Variants of a minibinder against a PemK/MazF family toxin

The target is a type II toxin-antitoxin system PemK/MazF family toxin.

Target sequence: MQNEDLKFDEWNEVKKHIEKEKNKIVKKQKIYWIKIGKNIGSEIFGKGRVFARPVLVINVFYNGLFLGVPLSSKTKNKSGKLYYKFTDEKGNSQVALLGQMKIFDNKRKITFESNVKNEDFILIKEKIKKNIID

Starting minibinder sequence: QRKFKTPAEAVEWLRRKLLRQAREIYRRARGRGDEEAMMFYRAKVNFAATLRLLLAEAREREAAEQ

Predicted starting complex, target first:
């Protein structure tokens, strides 16, 4: 079995655990560590034993779902209409991967990371609307 | 300004719109090596796909309210 095959199997076990989690709460405009998983090709993936990554919550829905935008601290060569670069509350450079936004279940949440400044949140939502939805 | 009778109708409209736009981008970009256009194509397809979760929830809520 190749190393990548093992990681998919490991993620499958993590998914079974997530499914058994109690309901959790997230709030919009907040960044959380989210178990996003092992994914395919150029799709953004989670790191570590639970395949996690910081995700910005754009909106929250009734049935324990939220619309999230994955973040990356590797900002090189990530510019243009499907990216938004900003400095987080901790002073670290981040890029929002707008083209890979997804609806997640709240049960994927690990912990709160930080907030997004009002002006950044407004511009992120405007970029999503203009470049993806419109 | 578009108005929808139900949340499920609005989600399905948006999903179909995104897929129509994605197909047009693909047709214009295929075989041309236009990587930027393909990024927009993938973004719209991915978002349309994830909206199916909201569509299922919206339909369940509408059925429960009947």
């Amino acid at each position: 079995m190749q190393n990548e095959d093992l990681k998919f199997d490991e993620w499958n076990e993590v998914k079974k655990h997530i499914e058994k989690e109690k309901n959790k709460i997230v709030k919009k405009q907040k960044i959380y560590w989210i178990k996003i998983g092992k994914n395919i090709g150029s799709e953004i993936f989670g790191k570590g034993r639970v395949f996690a990554r910081p995700v910005l919550v754009i909106n929250v829905f009734y049935n324990g779902l939220f619309l999230g935008v994955p973040l990356s601290s590797k900002t090189k060569n990530k510019s243009g209409k499907l990216y938004y670069k900003f400095t987080d509350e901790k002073g670290n450079s981040q890029v929002a991967l707008l083209g890979q936004m997804k609806i997640f279940d709240n049960k994927r949440k690990i912990t709160f990371e930080s907030n997004v400044k009002n002006e950044d949140f407004i511009l992120i939502k405007e970029k999503i609307k203009k470049n993806i939805i419109d | 300004q578009r108005k929808f009778k139900t949340p499920a109708e609005a989600v399905e409209w948006l999903r179909r719109k995104l897929l129509r736009q994605a197909r047009e981008i693909y047709r214009r970009a295929r075989g041309r090596g236009d990587e930027e256009a393909m990024m927009f194509y993938r973004a719209k397809v991915n978002f349309a796909a994830t909206l199916r979760l909201l569509l299922a929830e919206a339909r369940e809520r509408e059925a429960a309210e009947q």

All structures and changes in binding reported here are predicted, not measured.

The first mutation, K17Q, looks like a large step backward from the starting design in predicted binding. Lys17, in the binder's first helix, only grazes target Ile133 and Asp134, and with glutamine there the binder cannot be placed reliably. Losing a positive charge near the acidic Asp134 may contribute. The starting sequence remains the working design, the best so far and the basis for the next variant.

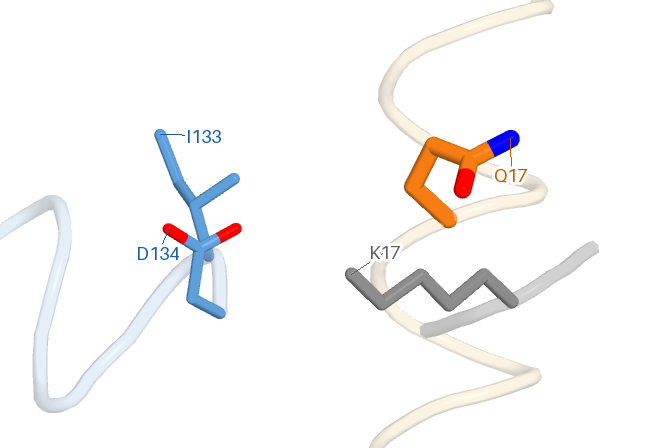
K17Q beside target Ile133 and Asp134, with the old side chain in gray, the new one in orange and target residues in blue. Throughout, dashed lines are the polar contacts of just the one model drawn; the discussion ignores those that don't recur across predictions.

The L51I variant is dropped, as it is predicted to bind far worse. Leu51, in the binder's second helix, lightly touches target Ile103, and the variant has no dependable bound structure. So small a contact hardly explains the loss, although isoleucine branches closer to the backbone and may fit the helix less well.

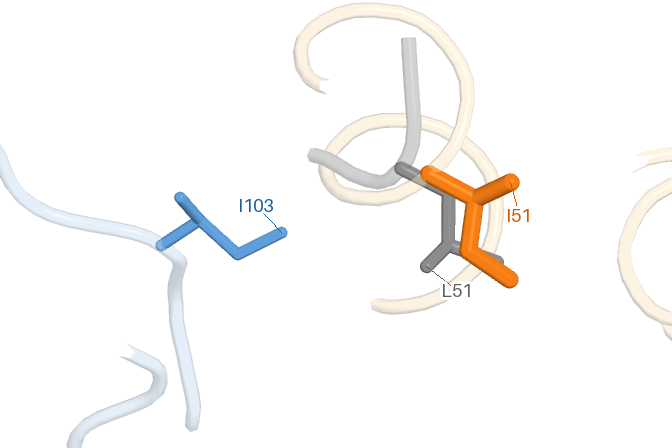
L51I overlaid on the working design's pose, with target Ile103.

In computed binding, the F47I variant falls far short of the working design. Phe47, midway along the second helix, sits against a hydrophobic cluster of target Leu67, Met101, Ile132 and Ile133. No reliable complex emerges with isoleucine, which is also nonpolar but probably too small to span these residues as the ring does.

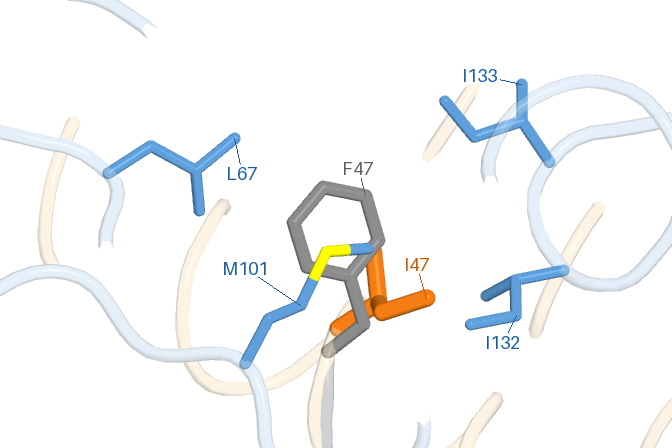
F47I overlaid on the working design's pose, with target Leu67, Met101, Ile132 and Ile133.

M39I greatly weakens predicted binding. Met39, early in the second helix, rests on target Leu82 and Tyr83, whereas the variant's position on the target is uncertain. The long, flexible methionine may reach a surface that a shorter, branched side chain cannot.

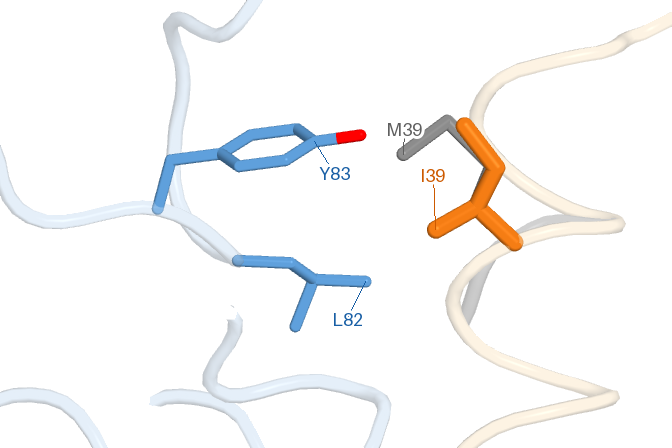
M39I overlaid on the working design's pose, with target Leu82 and Tyr83.

Carrying L54F, the binder is expected to interact with the target more weakly than the working design does. Leu54 in the second helix packs against Phe61 and Ile103, both in target strands. The variant yields no trustworthy arrangement, which suggests that a rigid ring is harder to accommodate here than leucine.

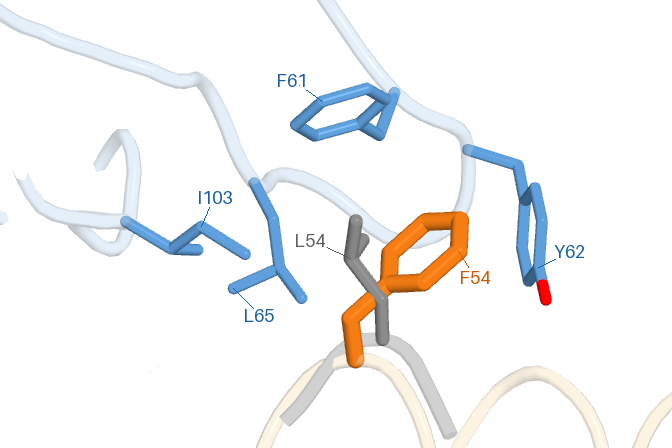
L54F with target Phe61, Tyr62, Leu65 and Ile103.

The A43I mutant appears to be a major setback for modelled binding. Ala43 in the second helix lies against the target loop residues Leu82 and Gly99, and the isoleucine variant has no well-defined binding mode. Contact with a glycine implies a close approach to the target backbone, probably leaving little room for extra bulk.

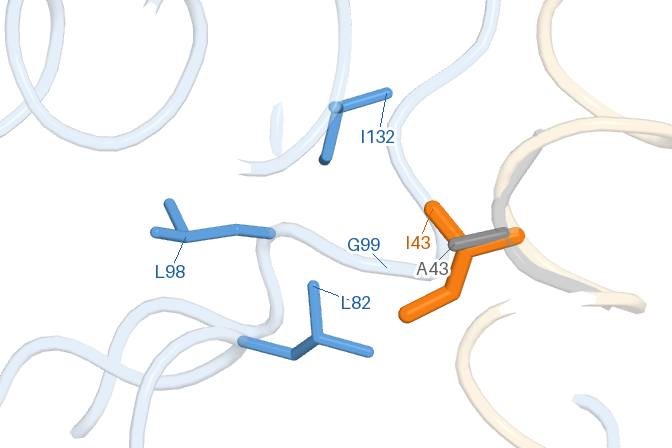
A43I overlaid on the working design's pose, with target Leu82, Leu98, Gly99 and Ile132.

The Q21Y variant is set aside, with much poorer predicted binding. Gln21 in the first helix forms a hydrogen bond to the backbone of target Asp134. The tyrosine's contacts cannot be assigned with confidence, but its larger, stiffer side chain is unlikely to reproduce the geometry of that bond.

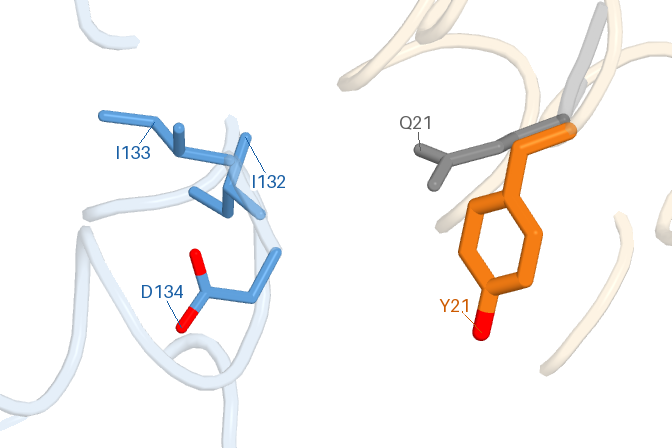
Q21Y overlaid on the working design's pose, with target Ile132, Ile133 and Asp134.

The N46A variant underperforms the working design by a wide margin in predicted binding. Asn46 in the second helix only brushes target Gly99, yet without it no convincing complex is obtained. That contact does not account for the result, though the amide may have a polar role that alanine cannot fill.

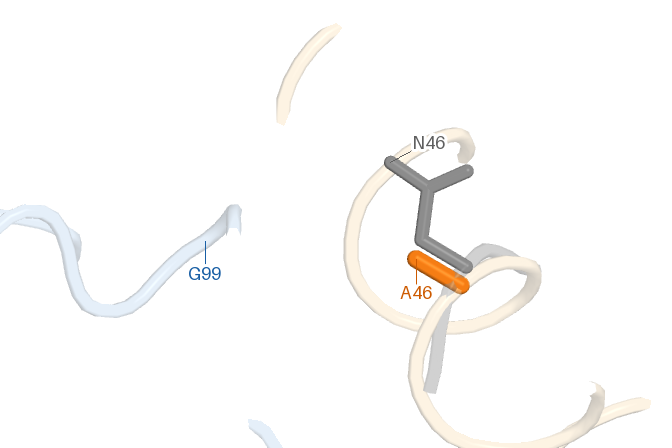
N46A overlaid on the working design's pose, with target Gly99.

F40E sharply reduces computed binding. Phe40 in the second helix covers Lys81 and Leu82 in a target loop, and the glutamate variant finds no settled position. Although glutamate could in principle pair with the lysine, the loss of nonpolar contact with the leucine seems to matter more.

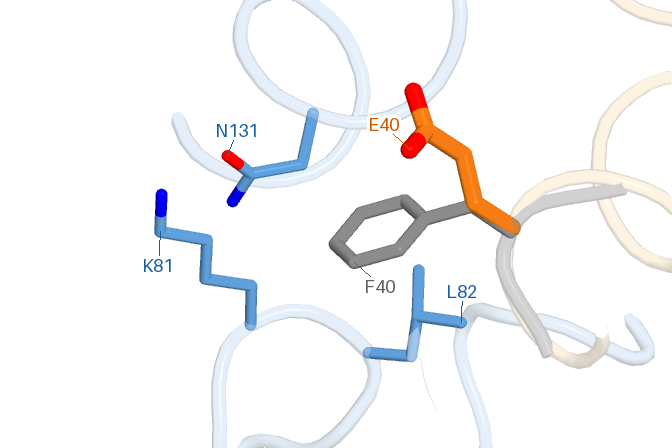
F40E overlaid on the working design's pose, with target Lys81, Leu82 and Asn131.

With A43F, the binder's predicted interaction is far weaker than that of the working design. The fit of Ala43 against target Leu82 and Gly99 gives way to an unreliable model. Together with A43I, this points to a space too tight for large side chains, whether aliphatic or aromatic.

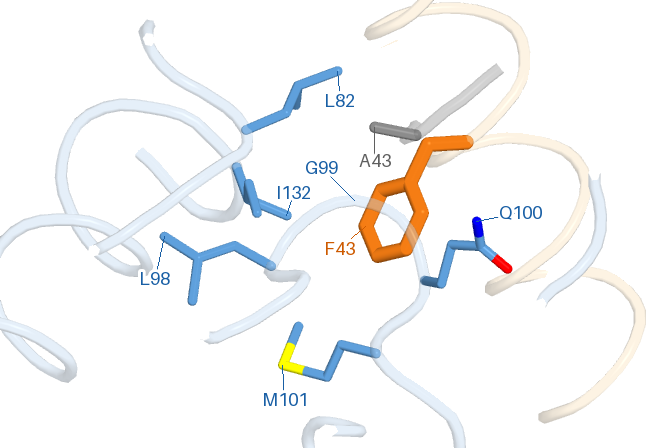
A43F with target Leu82, Leu98, Gly99, Gln100, Met101 and Ile132.

The F40Q mutant looks like a substantial step down in predicted binding. The packing of Phe40 on target Lys81 and Leu82 again has no clear replacement, since the bound structure is uncertain. Glutamine is neutral, so the problem it shares with glutamate is more plausibly polarity than charge.

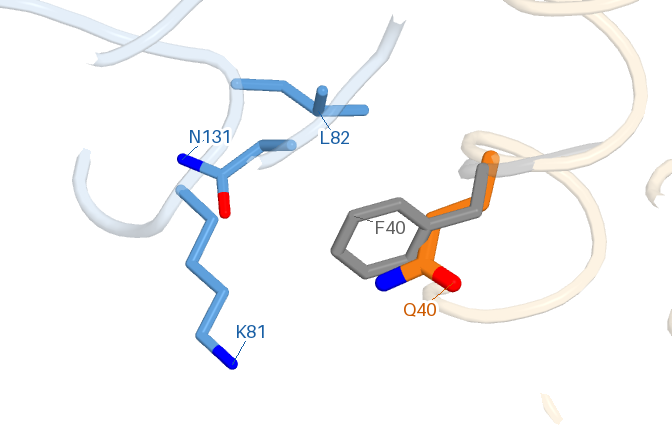
F40Q overlaid on the working design's pose, with target Lys81, Leu82 and Asn131.

The L14A variant is discarded because its modelled binding is far worse. Leu14 in the first helix makes only marginal contact with target Ile133, and the alanine variant cannot be positioned reliably. The interface offers little explanation, but the leucine may help hold the binder's own helices together.

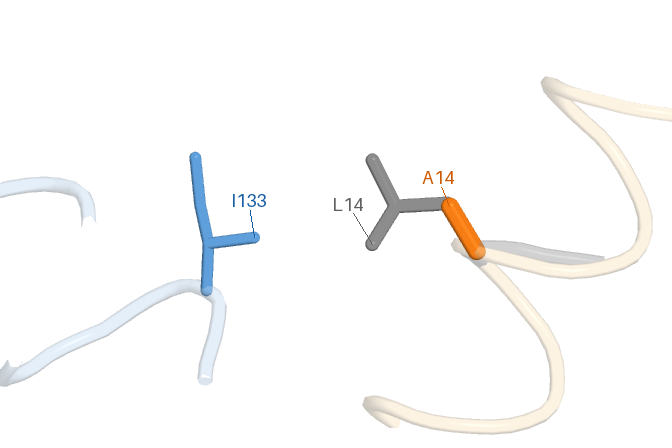
L14A overlaid on the working design's pose, with target Ile133.

In predicted binding, the E57A variant far outperforms the working design. Glu57, late in the second helix, packs against target Asn63. Alanine keeps that contact and adds target Tyr62, which the neighboring binder residue Ala58 now meets as well. Removing a long, charged side chain probably lets this end of the helix settle against the aromatic ring. E57A is carried forward.

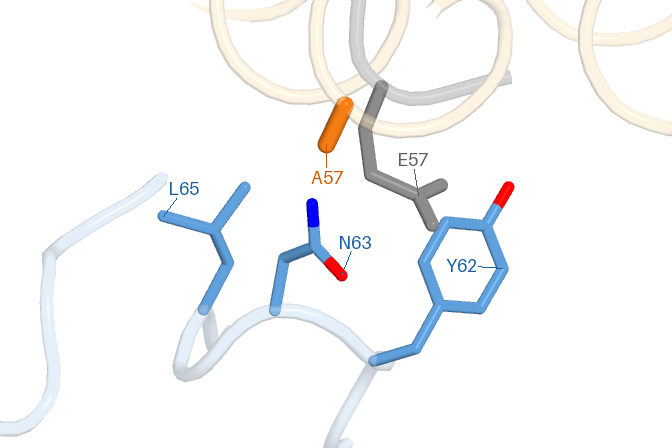
E57A with target Tyr62, Asn63 and Leu65.

A43T weakens predicted binding relative to the new working design. There, Ala43 rests on target Gly99, while threonine also reaches Leu82 and Ile132. Elsewhere, binder Leu54 gains target Tyr62, but binder Lys17 loses a hydrogen bond to the backbone of target Ile133, and binder Phe47 loses its packing on the same residue. Even modest added bulk seems to shift the binder, gaining local contacts at the expense of more useful ones. Alanine is retained.

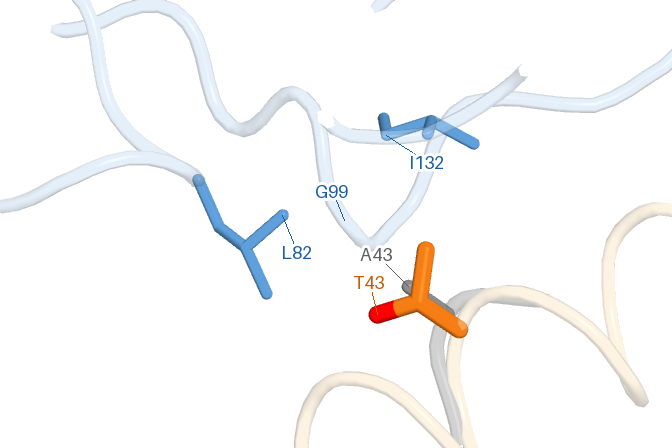
A43T with target Leu82, Gly99 and Ile132.

Carrying F40V, the binder is predicted to hold the target more strongly than the working design does. Phe40 at this stage contacts target Lys81, Leu82 and Asn131, of which valine keeps only Leu82. However, binder Glu36 now packs against target Lys81 and hydrogen bonds to its backbone, and binder Ala43 regains target Leu82. Unlike glutamate and glutamine, valine keeps the position nonpolar, and its smaller size may let the helix approach the loop. F40V joins E57A in the working design.

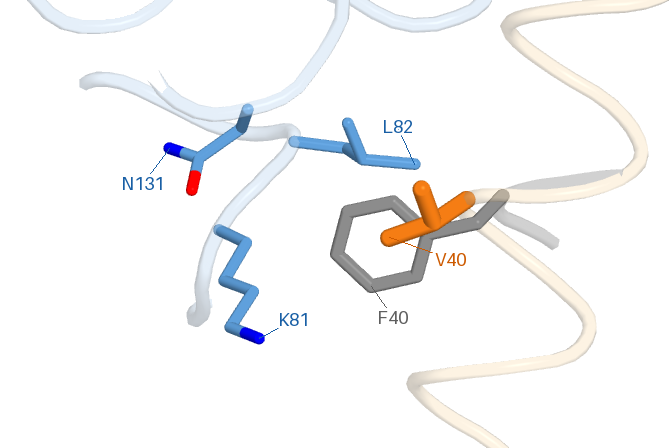
F40V with target Lys81, Leu82 and Asn131.

The L18W mutant looks like a large loss in computed binding. Leu18 in the first helix sits just within reach of target Ile132 and Ile133, and tryptophan leaves the complex poorly defined. The bulky indole may crowd either the target helix or the binder's own core, so a light contact need not signal spare room.

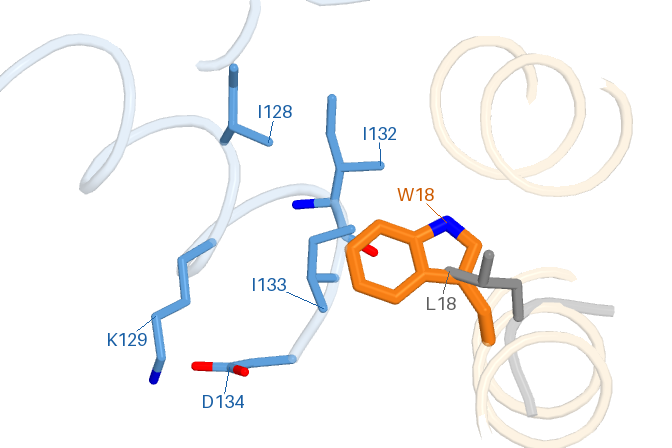
L18W overlaid on the working design's pose, with target Ile128, Lys129, Ile132, Ile133 and Asp134.

The T50S variant is kept, as it is predicted to bind better. Thr50 in the second helix packs against target Lys102 and hydrogen bonds to the backbone of Ile103 in the same strand. Serine preserves both interactions and also packs on Ile103. Binder Leu51 gains target Ile103 and binder Leu54 moves from Ile103 to Leu65, while binder Ala43 and Phe47 lose target Leu82 and Ile132, respectively. Shedding the methyl group while keeping the hydroxyl appears to seat the helix better along the strand.

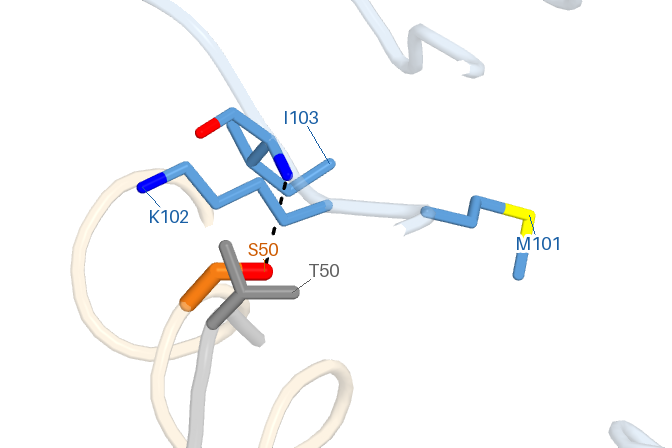
T50S with target Met101, Lys102 and Ile103.

The V40I variant's predicted binding roughly parallels that of the working design. Both side chains pack against target Leu82, and with isoleucine binder Ala43 loses a contact with target Ile132. The extra carbon brings no new partner, suggesting that either branched aliphatic residue serves here. Valine stays in place.

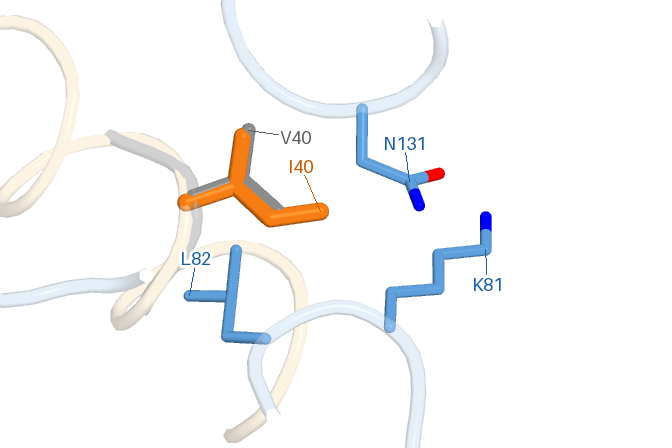
V40I with target Lys81, Leu82 and Asn131.

The best design overall combines F40V, T50S and E57A. It has a confidently modelled interface and is predicted to bind far better than the starting design.

Final sequence: QRKFKTPAEAVEWLRRKLLRQAREIYRRARGRGDEEAMMVYRAKVNFAASLRLLLAAAREREAAEQ

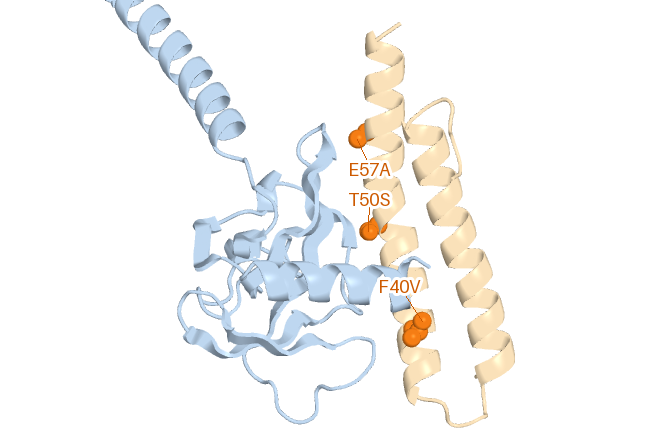
The final complex, with the target in pale blue, the binder in pale orange and the side chains changed by F40V, T50S and E57A as orange spheres.

The predictions favor a binder that lays its second helix across the target's nonpolar surface with closely matched side chains. At the center, binder Phe47 supplies an aromatic ring for target Leu67, Met101 and Ile133. Toward one end, a flexible Met39 and a valine or isoleucine at binder position 40 cover target Leu82. Toward the other, binder Leu51 and Leu53 meet target Ile103, and binder Leu54 meets target Phe61 and Leu65. Small residues are preferred where the helix seems to pass closest: alanine at 43 opposite target Gly99, serine at 50 against target Lys102 and Ile103, and alanine at 57 beside target Tyr62.

Hydrogen bonds to the target backbone complete the modelled interface. Binder Lys17, Gln21 and Lys44 engage target Ile133, Asp134 and Ile132, and binder Glu36, Asn46 and Ser50 engage target Lys81, Met101 and Ile103, in each case respectively. The predictions argue against the tested replacements of Lys17, Gln21 and Asn46, polar residues at binder position 40, added bulk at 18, 43 or 54, isoleucine at 39, 47 or 51, and trimming Leu14 to alanine.